Researcher: The target is lipid A deacylase from Variovorax, possibly just one domain of it: MSNALSSPNFSAPWRRSLKAATWLCLGLCLSHAGDTAAQAFAPPDSAFVQAGSSHGTRTLTVGLSWDLPYRWQLGPGELSSYLEASYAYWQIQSADRSGLSHLSQLALVPVLRYRPADGASPWFFETGLGVTATSSVYKTRQKSFSTSFNFSTHLAVGRSFGEQRRHEIALRLEHFSNAGIKHPNPGENFVQIRYARRF

The starting design is a 76-residue minibinder: HLSPEERRRIMEILRVIMAYLREMKEVLEEMVEEEQERQRRRPSILIALQIFLTRAFIHMVEFLEDITDYLMRQLQ

How does it sit?

Modeller: All structures and outcomes here are computed predictions, untested by experiment. The binder uses two helices. The first lies along the target's N-terminal stretch, from Pro8 to Lys19. The second runs from the target's helix at Thr22 and Leu26 across its strands, including Phe151 and His175, to the loop around Ala179. Each trial is compared with the incumbent, the best design so far, initially the starting one.

Researcher: Is Glu30→Trp, in the binder's first helix, harmful or helpful?

Modeller: Very harmful, the prediction suggests. Glu30 forms a salt bridge with the target's Arg15, whereas the tryptophan variant has no reliable placement on the target. Trading the complementary charge for a bulky neutral ring is the likely cause.

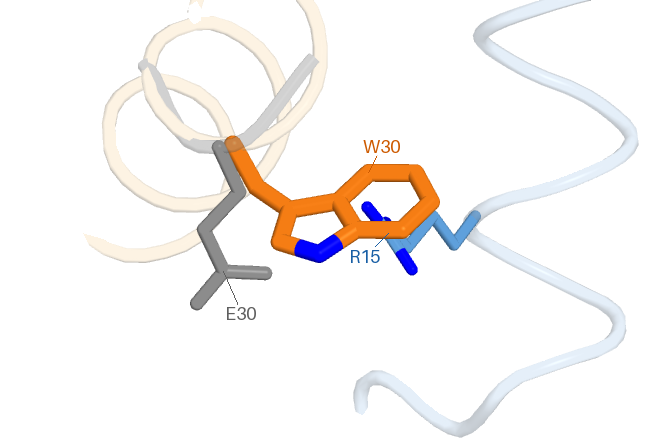
Glu30→Trp, laid onto the earlier design's pose beside target Arg15, with the old side chain gray, the new one orange and target residues blue. Dashes in these pictures mark polar contacts in a single prediction; only those that persist from model to model count as bonds in the text.

Researcher: How does Glu34→Asp, one turn along, affect the favourability of binding?

Modeller: Predicted favourability goes down. Glu34 forms salt bridges with the target's Arg15 and Lys19. Aspartate keeps the charge but makes no lasting contact, probably because it is one carbon shorter. A new hydrogen bond from binder Gln50 to the backbone of target Thr22 apparently does not compensate.

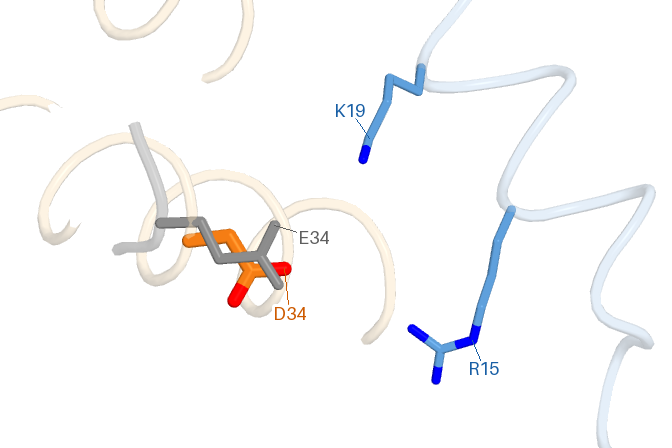
Glu34→Asp with target Arg15 and Lys19.

Researcher: Does Arg55→Asn, in the second helix, strengthen or weaken the complex?

Modeller: It is predicted to weaken it greatly. Arg55 lies against the target's Phe151 and Ile181 and hydrogen-bonds to the backbone of Ala179 and Gly180. With asparagine, the binder's position becomes uncertain. A small polar side chain presumably covers too little of that hydrophobic patch.

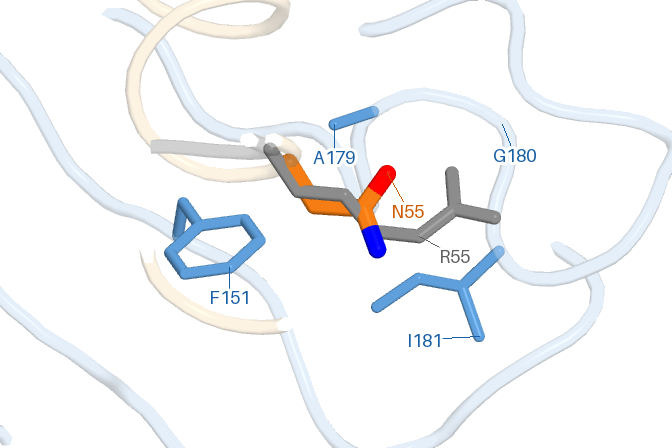
Arg55→Asn with target Phe151, Ala179, Gly180 and Ile181.

Researcher: Does the Asp66→Met variant hold onto the target as well as the incumbent?

Modeller: No, its modelled hold is weaker. Asp66, further along the second helix, hydrogen-bonds to the target's Asn189, while methionine merely rests against it. Binder Glu62 also loses its hydrogen bond to target Asn185, suggesting that this polar corner wants polar partners. Further away, binder Met31 and Glu34 lose touch with target Leu18 and Arg15, respectively.

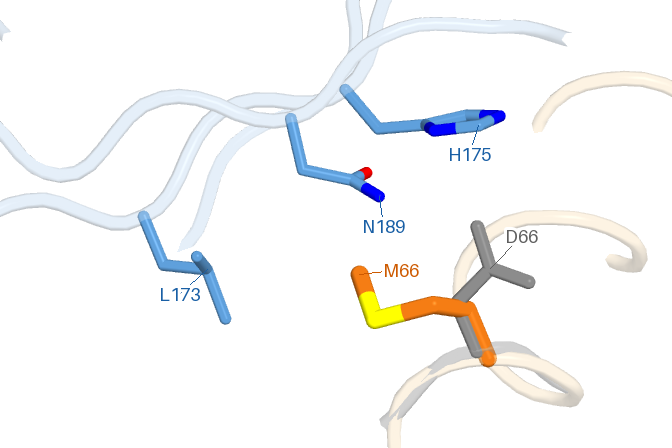
Asp66→Met with target Leu173, His175 and Asn189.

Researcher: What does His59→Asn do to recognition of the target?

Modeller: Predicted recognition suffers badly. His59, midway along the second helix, nestles against target residues Phe151 to Thr153 and His175 to Ser177. It hydrogen-bonds to Ser177 and to the backbone of Thr153 and His175. The variant has no dependable binding arrangement. Asparagine can form hydrogen bonds, but probably cannot fill the site as the ring does.

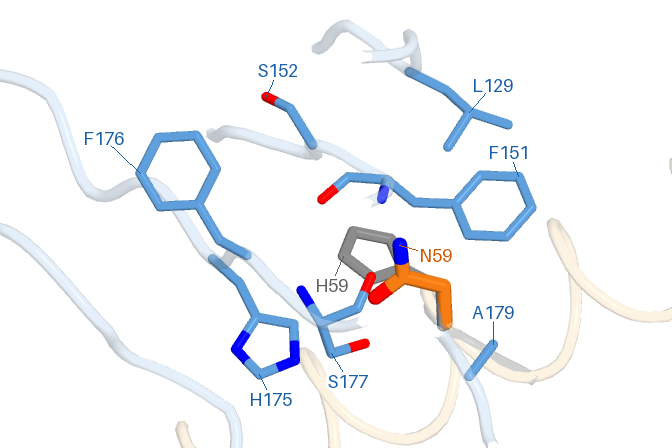
His59→Asn, laid onto the earlier design's pose, with target residues including Phe151, His175 and Ser177.

Researcher: Do Tyr20→Leu and Leu49→Ile together improve affinity?

Modeller: No, predicted affinity drops sharply. Tyr20, in the first helix, touches the target's Pro8 and Phe10, and Leu49, in the second, touches its Leu26. How the variant docks is unclear. Losing an aromatic ring could matter, as could branching close to the helix backbone, but the pair cannot be separated.

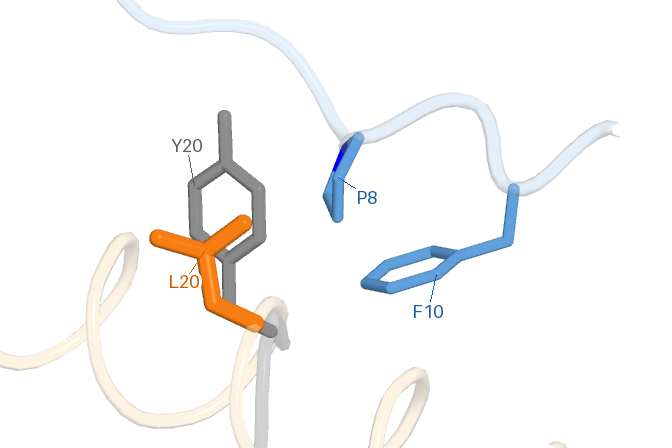
Tyr20→Leu, laid onto the earlier design's pose, with target Pro8 and Phe10.

Researcher: Is Glu12→Ile, early in the first helix, harmful or helpful?

Modeller: Helpful, according to the prediction, so this variant becomes the incumbent. Neither glutamate nor isoleucine keeps a consistent contact with the target, and the contacts do not explain the gain.

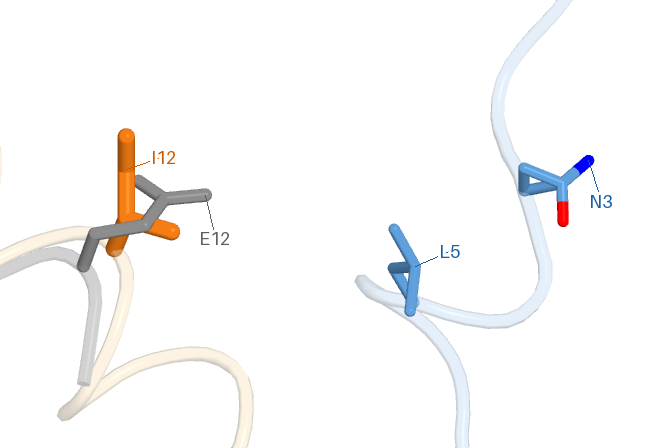
Glu12→Ile with target Asn3 and Leu5.

Researcher: With Ile12 in place, how does His59→Phe affect the favourability of binding?

Modeller: The computed favourability falls steeply. Histidine's close fit among the target's strands gives way to an unresolved placement of the binder. Phenylalanine supplies a ring but lacks the nitrogens for hydrogen bonding to partners such as target Ser177, so aromatic character alone seems insufficient.

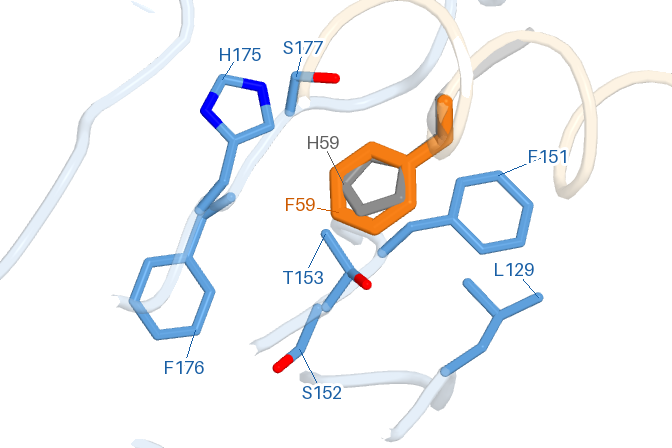
His59→Phe with target residues including Phe151, Thr153, His175 and Ser177.

Researcher: Does Glu23→Ala strengthen or weaken the complex?

Modeller: It weakens the predicted complex severely. Glu23, in the first helix, leans on the target's Phe10, and with alanine no convincing arrangement emerges. Glutamate's carbon chain may provide surface that a methyl group cannot, though that contact alone hardly explains so large a loss.

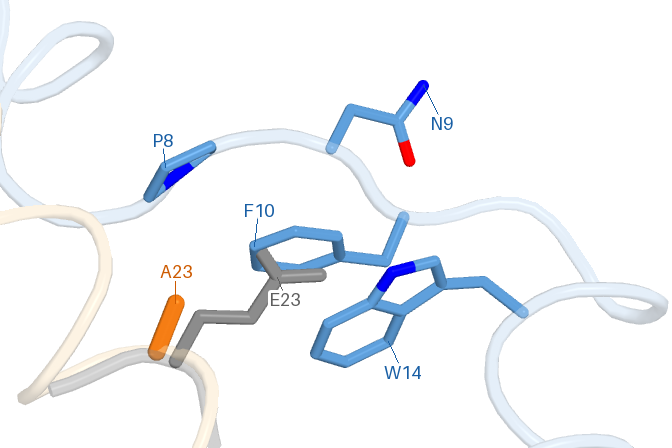
Glu23→Ala with target Pro8, Asn9, Phe10 and Trp14.

Researcher: Does a variant with Glu23→Gln and Phe63→Trp hold on as well?

Modeller: No, it is expected to hold far less well. In the incumbent, Glu23 meets target Phe10, while Phe63, in the second helix, sits on the target's Thr153, His154, Leu155, Leu173 and His175. The variant cannot be placed with any assurance. Tryptophan may be too large for that surface, or the charge at 23 may matter. Neither substitution is isolated.

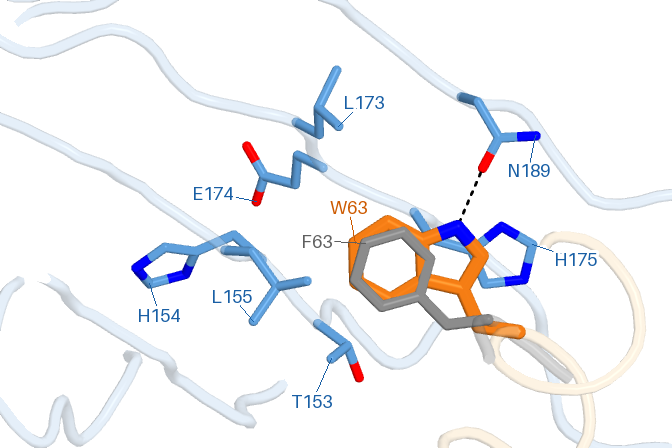
Phe63→Trp with target residues including Thr153, Leu155, Leu173 and His175.

Researcher: How do Tyr20→Leu and Glu62→His affect recognition?

Modeller: Modelled recognition is much poorer. Tyr20 has no persistent target contact in this incumbent, but Glu62, in the second helix, touches the target's His175 and hydrogen-bonds to Ser177 and Asn185. The variant's binding position is undetermined. Losing the carboxylate is a plausible cause, although Leu20 also appears in the earlier unfavourable pair and may contribute.

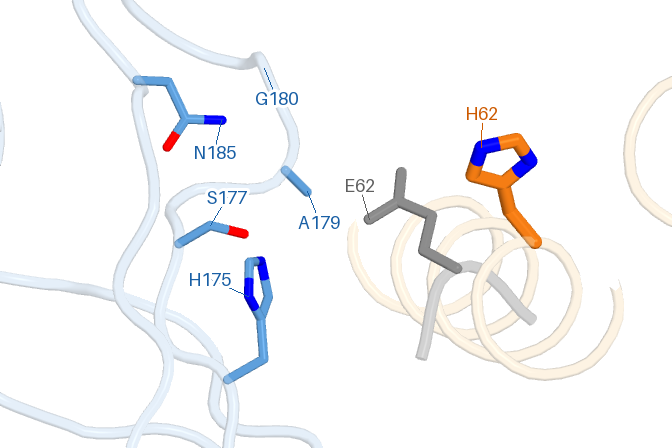
Glu62→His with target residues including His175, Ser177 and Asn185.

Researcher: Do Leu28→Pro and Thr54→Tyr improve affinity?

Modeller: Yes, predicted affinity improves, and both pass into the incumbent. In the first helix, Pro28 touches target Leu18, as leucine does. In the second, Thr54 only grazes target Thr22, whereas tyrosine lies against both Leu18 and Thr22. Neighbouring contacts shift too: binder Phe57 leaves target Thr22 for Trp14, and binder Met31 gains target Arg15, while binder Val27 and Phe52 lose target Leu18 and Phe149, respectively.

The larger ring may fill spare room against the target's helix. Proline usually strains a helix, but both substitutions arrive together, so neither can take the credit.

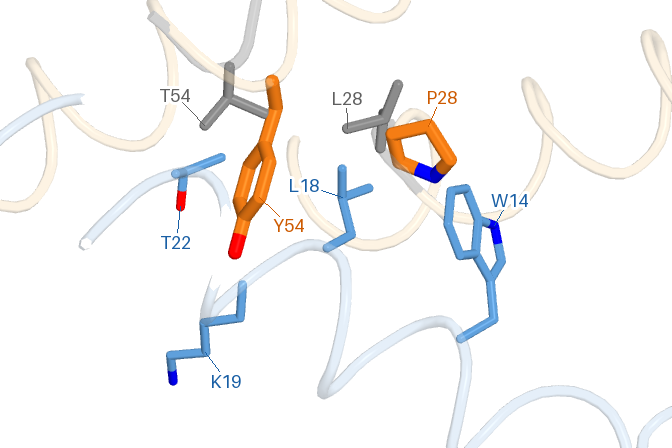
Thr54→Tyr and Leu28→Pro with target Trp14, Leu18, Lys19 and Thr22.

Researcher: On that background, is His59→Asp harmful or helpful?

Modeller: Strongly harmful in the prediction. His59 still fits among the target's strands, bonding to Ser177 and the Thr153 backbone, while the aspartate variant has no trustworthy docking position. Aspartate lacks the ring, normally cannot donate a side-chain hydrogen bond, and would put a charge in a crowded site, all likely drawbacks.

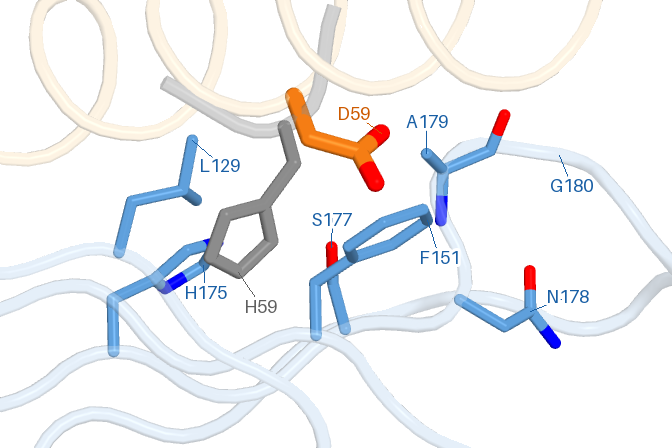
His59→Asp, laid onto the earlier design's pose, with target residues including Phe151, His175 and Ser177.

Researcher: How do Gln50→Arg and His59→Asn together affect the favourability of binding?

Modeller: Predicted favourability goes far down. Gln50, early in the second helix, hydrogen-bonds to the target's Thr22 and Trp23, and His59 occupies its site on the strands. The variant's contacts cannot be read reliably. Asn59 alone is already very unfavourable in the starting design and could account for this, so we learn little about Arg50.

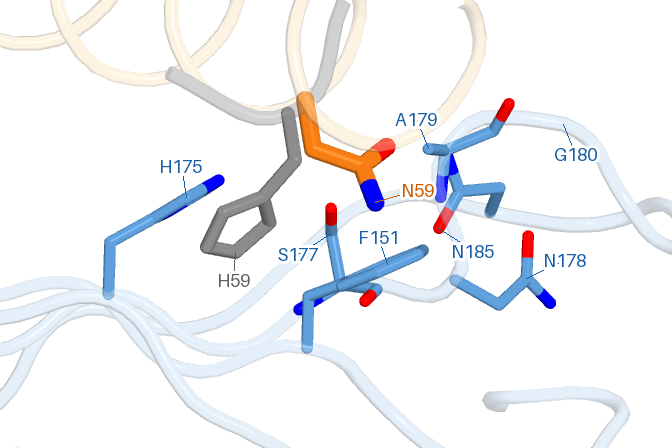
His59→Asn, laid onto the earlier design's pose, with target residues including Phe151, His175 and Ser177.

Researcher: Do Phe52→Asn and Glu62→Asp strengthen or weaken the complex?

Modeller: They are predicted to weaken it greatly. Phe52, in the second helix, covers the target's Val131 and Phe151, and Glu62 now hydrogen-bonds to His175, Ser177 and Asn185. No well-defined arrangement is found for the variant. Asparagine is a poor match for hydrophobic partners, and aspartate may fall short of the polar ones. Either or both could be responsible.

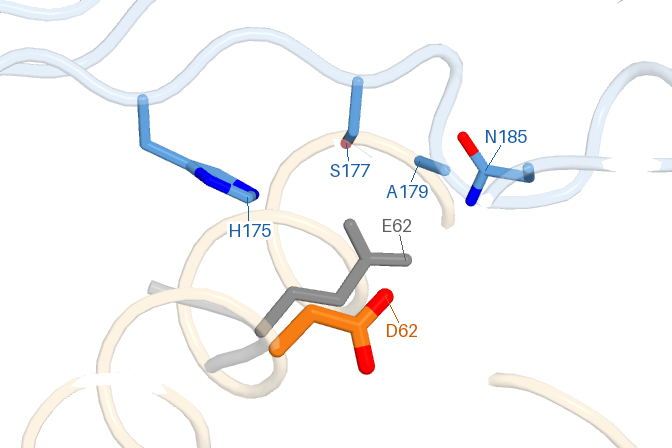
Glu62→Asp, laid onto the earlier design's pose, with target His175, Ser177, Ala179 and Asn185.

Researcher: Does the binder hold on as well with Glu62→Met alone?

Modeller: No, the computed hold is much weaker. Glutamate's hydrogen bonds disappear, and methionine just brushes the target's His175, Ser177, Ala179 and Asn185. Since the side chains are similar in length, this points to the carboxylate itself. A need for both reach and hydrogen bond acceptors would also fit the pairs containing His62 and Asp62.

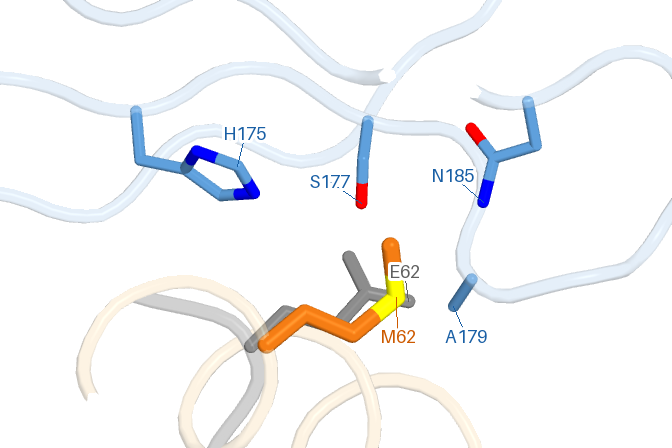
Glu62→Met with target His175, Ser177, Ala179 and Asn185.

Researcher: What does Arg55→Tyr do to recognition?

Modeller: Predicted recognition improves, making this the incumbent. Tyrosine gives up arginine's hydrogen bonds to the target's loop backbone, but keeps contact with Phe151 and Ile181 and also lies against Ala179. Binder Tyr20 and Phe52 regain target Phe10 and Phe149, respectively. Covering this hydrophobic patch seems to matter more than those hydrogen bonds, which also fits the poor result with asparagine.

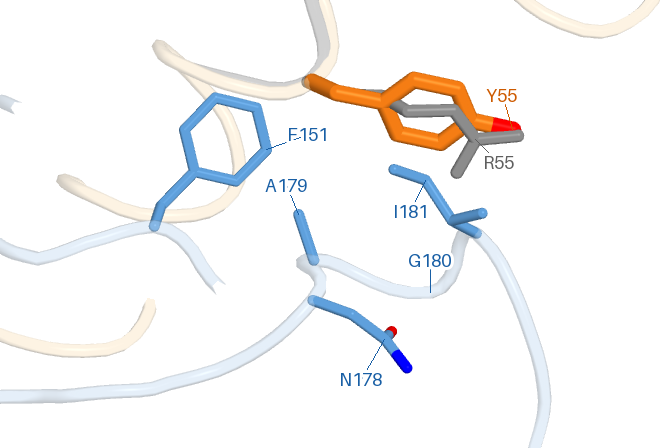
Arg55→Tyr with target residues including Phe151, Ala179 and Ile181.

Researcher: Does Tyr55→His improve affinity?

Modeller: No, predicted affinity drops, so Tyr55 stays. Histidine touches the same target residues, Phe151, Ala179 and Ile181, though binder Tyr20 loses target Phe10 again. The local contacts do not distinguish the two, but a smaller, more polar ring may cover the patch less effectively.

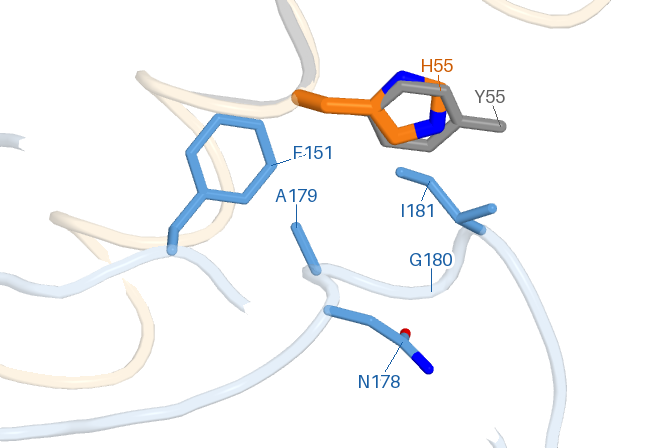
Tyr55→His with target residues including Phe151, Ala179 and Ile181.

Researcher: Which design is best overall?

Modeller: The one carrying Glu12→Ile, Leu28→Pro, Thr54→Tyr and Arg55→Tyr. It is predicted to bind far better than the start, with a confidently modelled interface. Its sequence is: HLSPEERRRIMIILRVIMAYLREMKEVPEEMVEEEQERQRRRPSILIALQIFLYYAFIHMVEFLEDITDYLMRQLQ

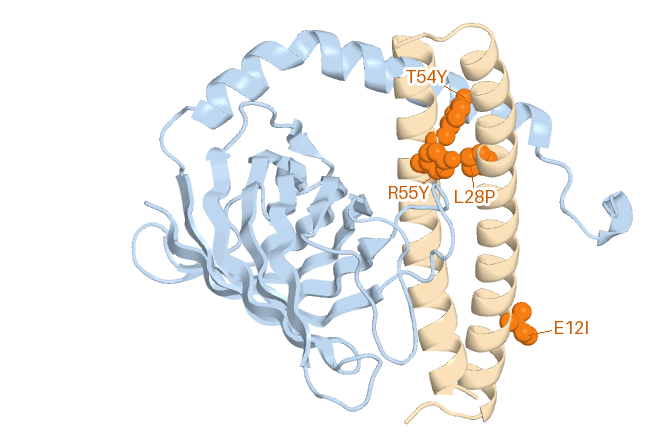
The whole final complex, with the target pale blue, the binder pale orange and side chains that differ from the start as orange spheres.

Researcher: What does this target want from a binder?

Modeller: On the target's strands, the predictions favour histidine at binder position 59, apparently for its combination of ring shape and hydrogen bonding. They favour glutamate at 62, reaching target His175, Ser177 and Asn185, and aspartate over methionine at 66, facing Asn189. At 55 they favour a large aromatic side chain over target Phe151, Ala179 and Ile181. Binder Phe52 and Phe63 add hydrophobic contact, though their replacements appear only in pairs.

Along the target's N-terminal stretch, the predictions favour glutamates at binder positions 30 and 34, facing Arg15, and at 23, beside Phe10. Tyr54 against target Leu18 and Thr22 is favoured in company with Pro28, and Ile12 is favoured for no evident reason.

They disfavour asparagine, aspartate or phenylalanine at 59, small polar residues at 55, shortening the glutamates at 23 or 34, and replacing the acidic side chains at 30, 62 or 66 with hydrophobic ones.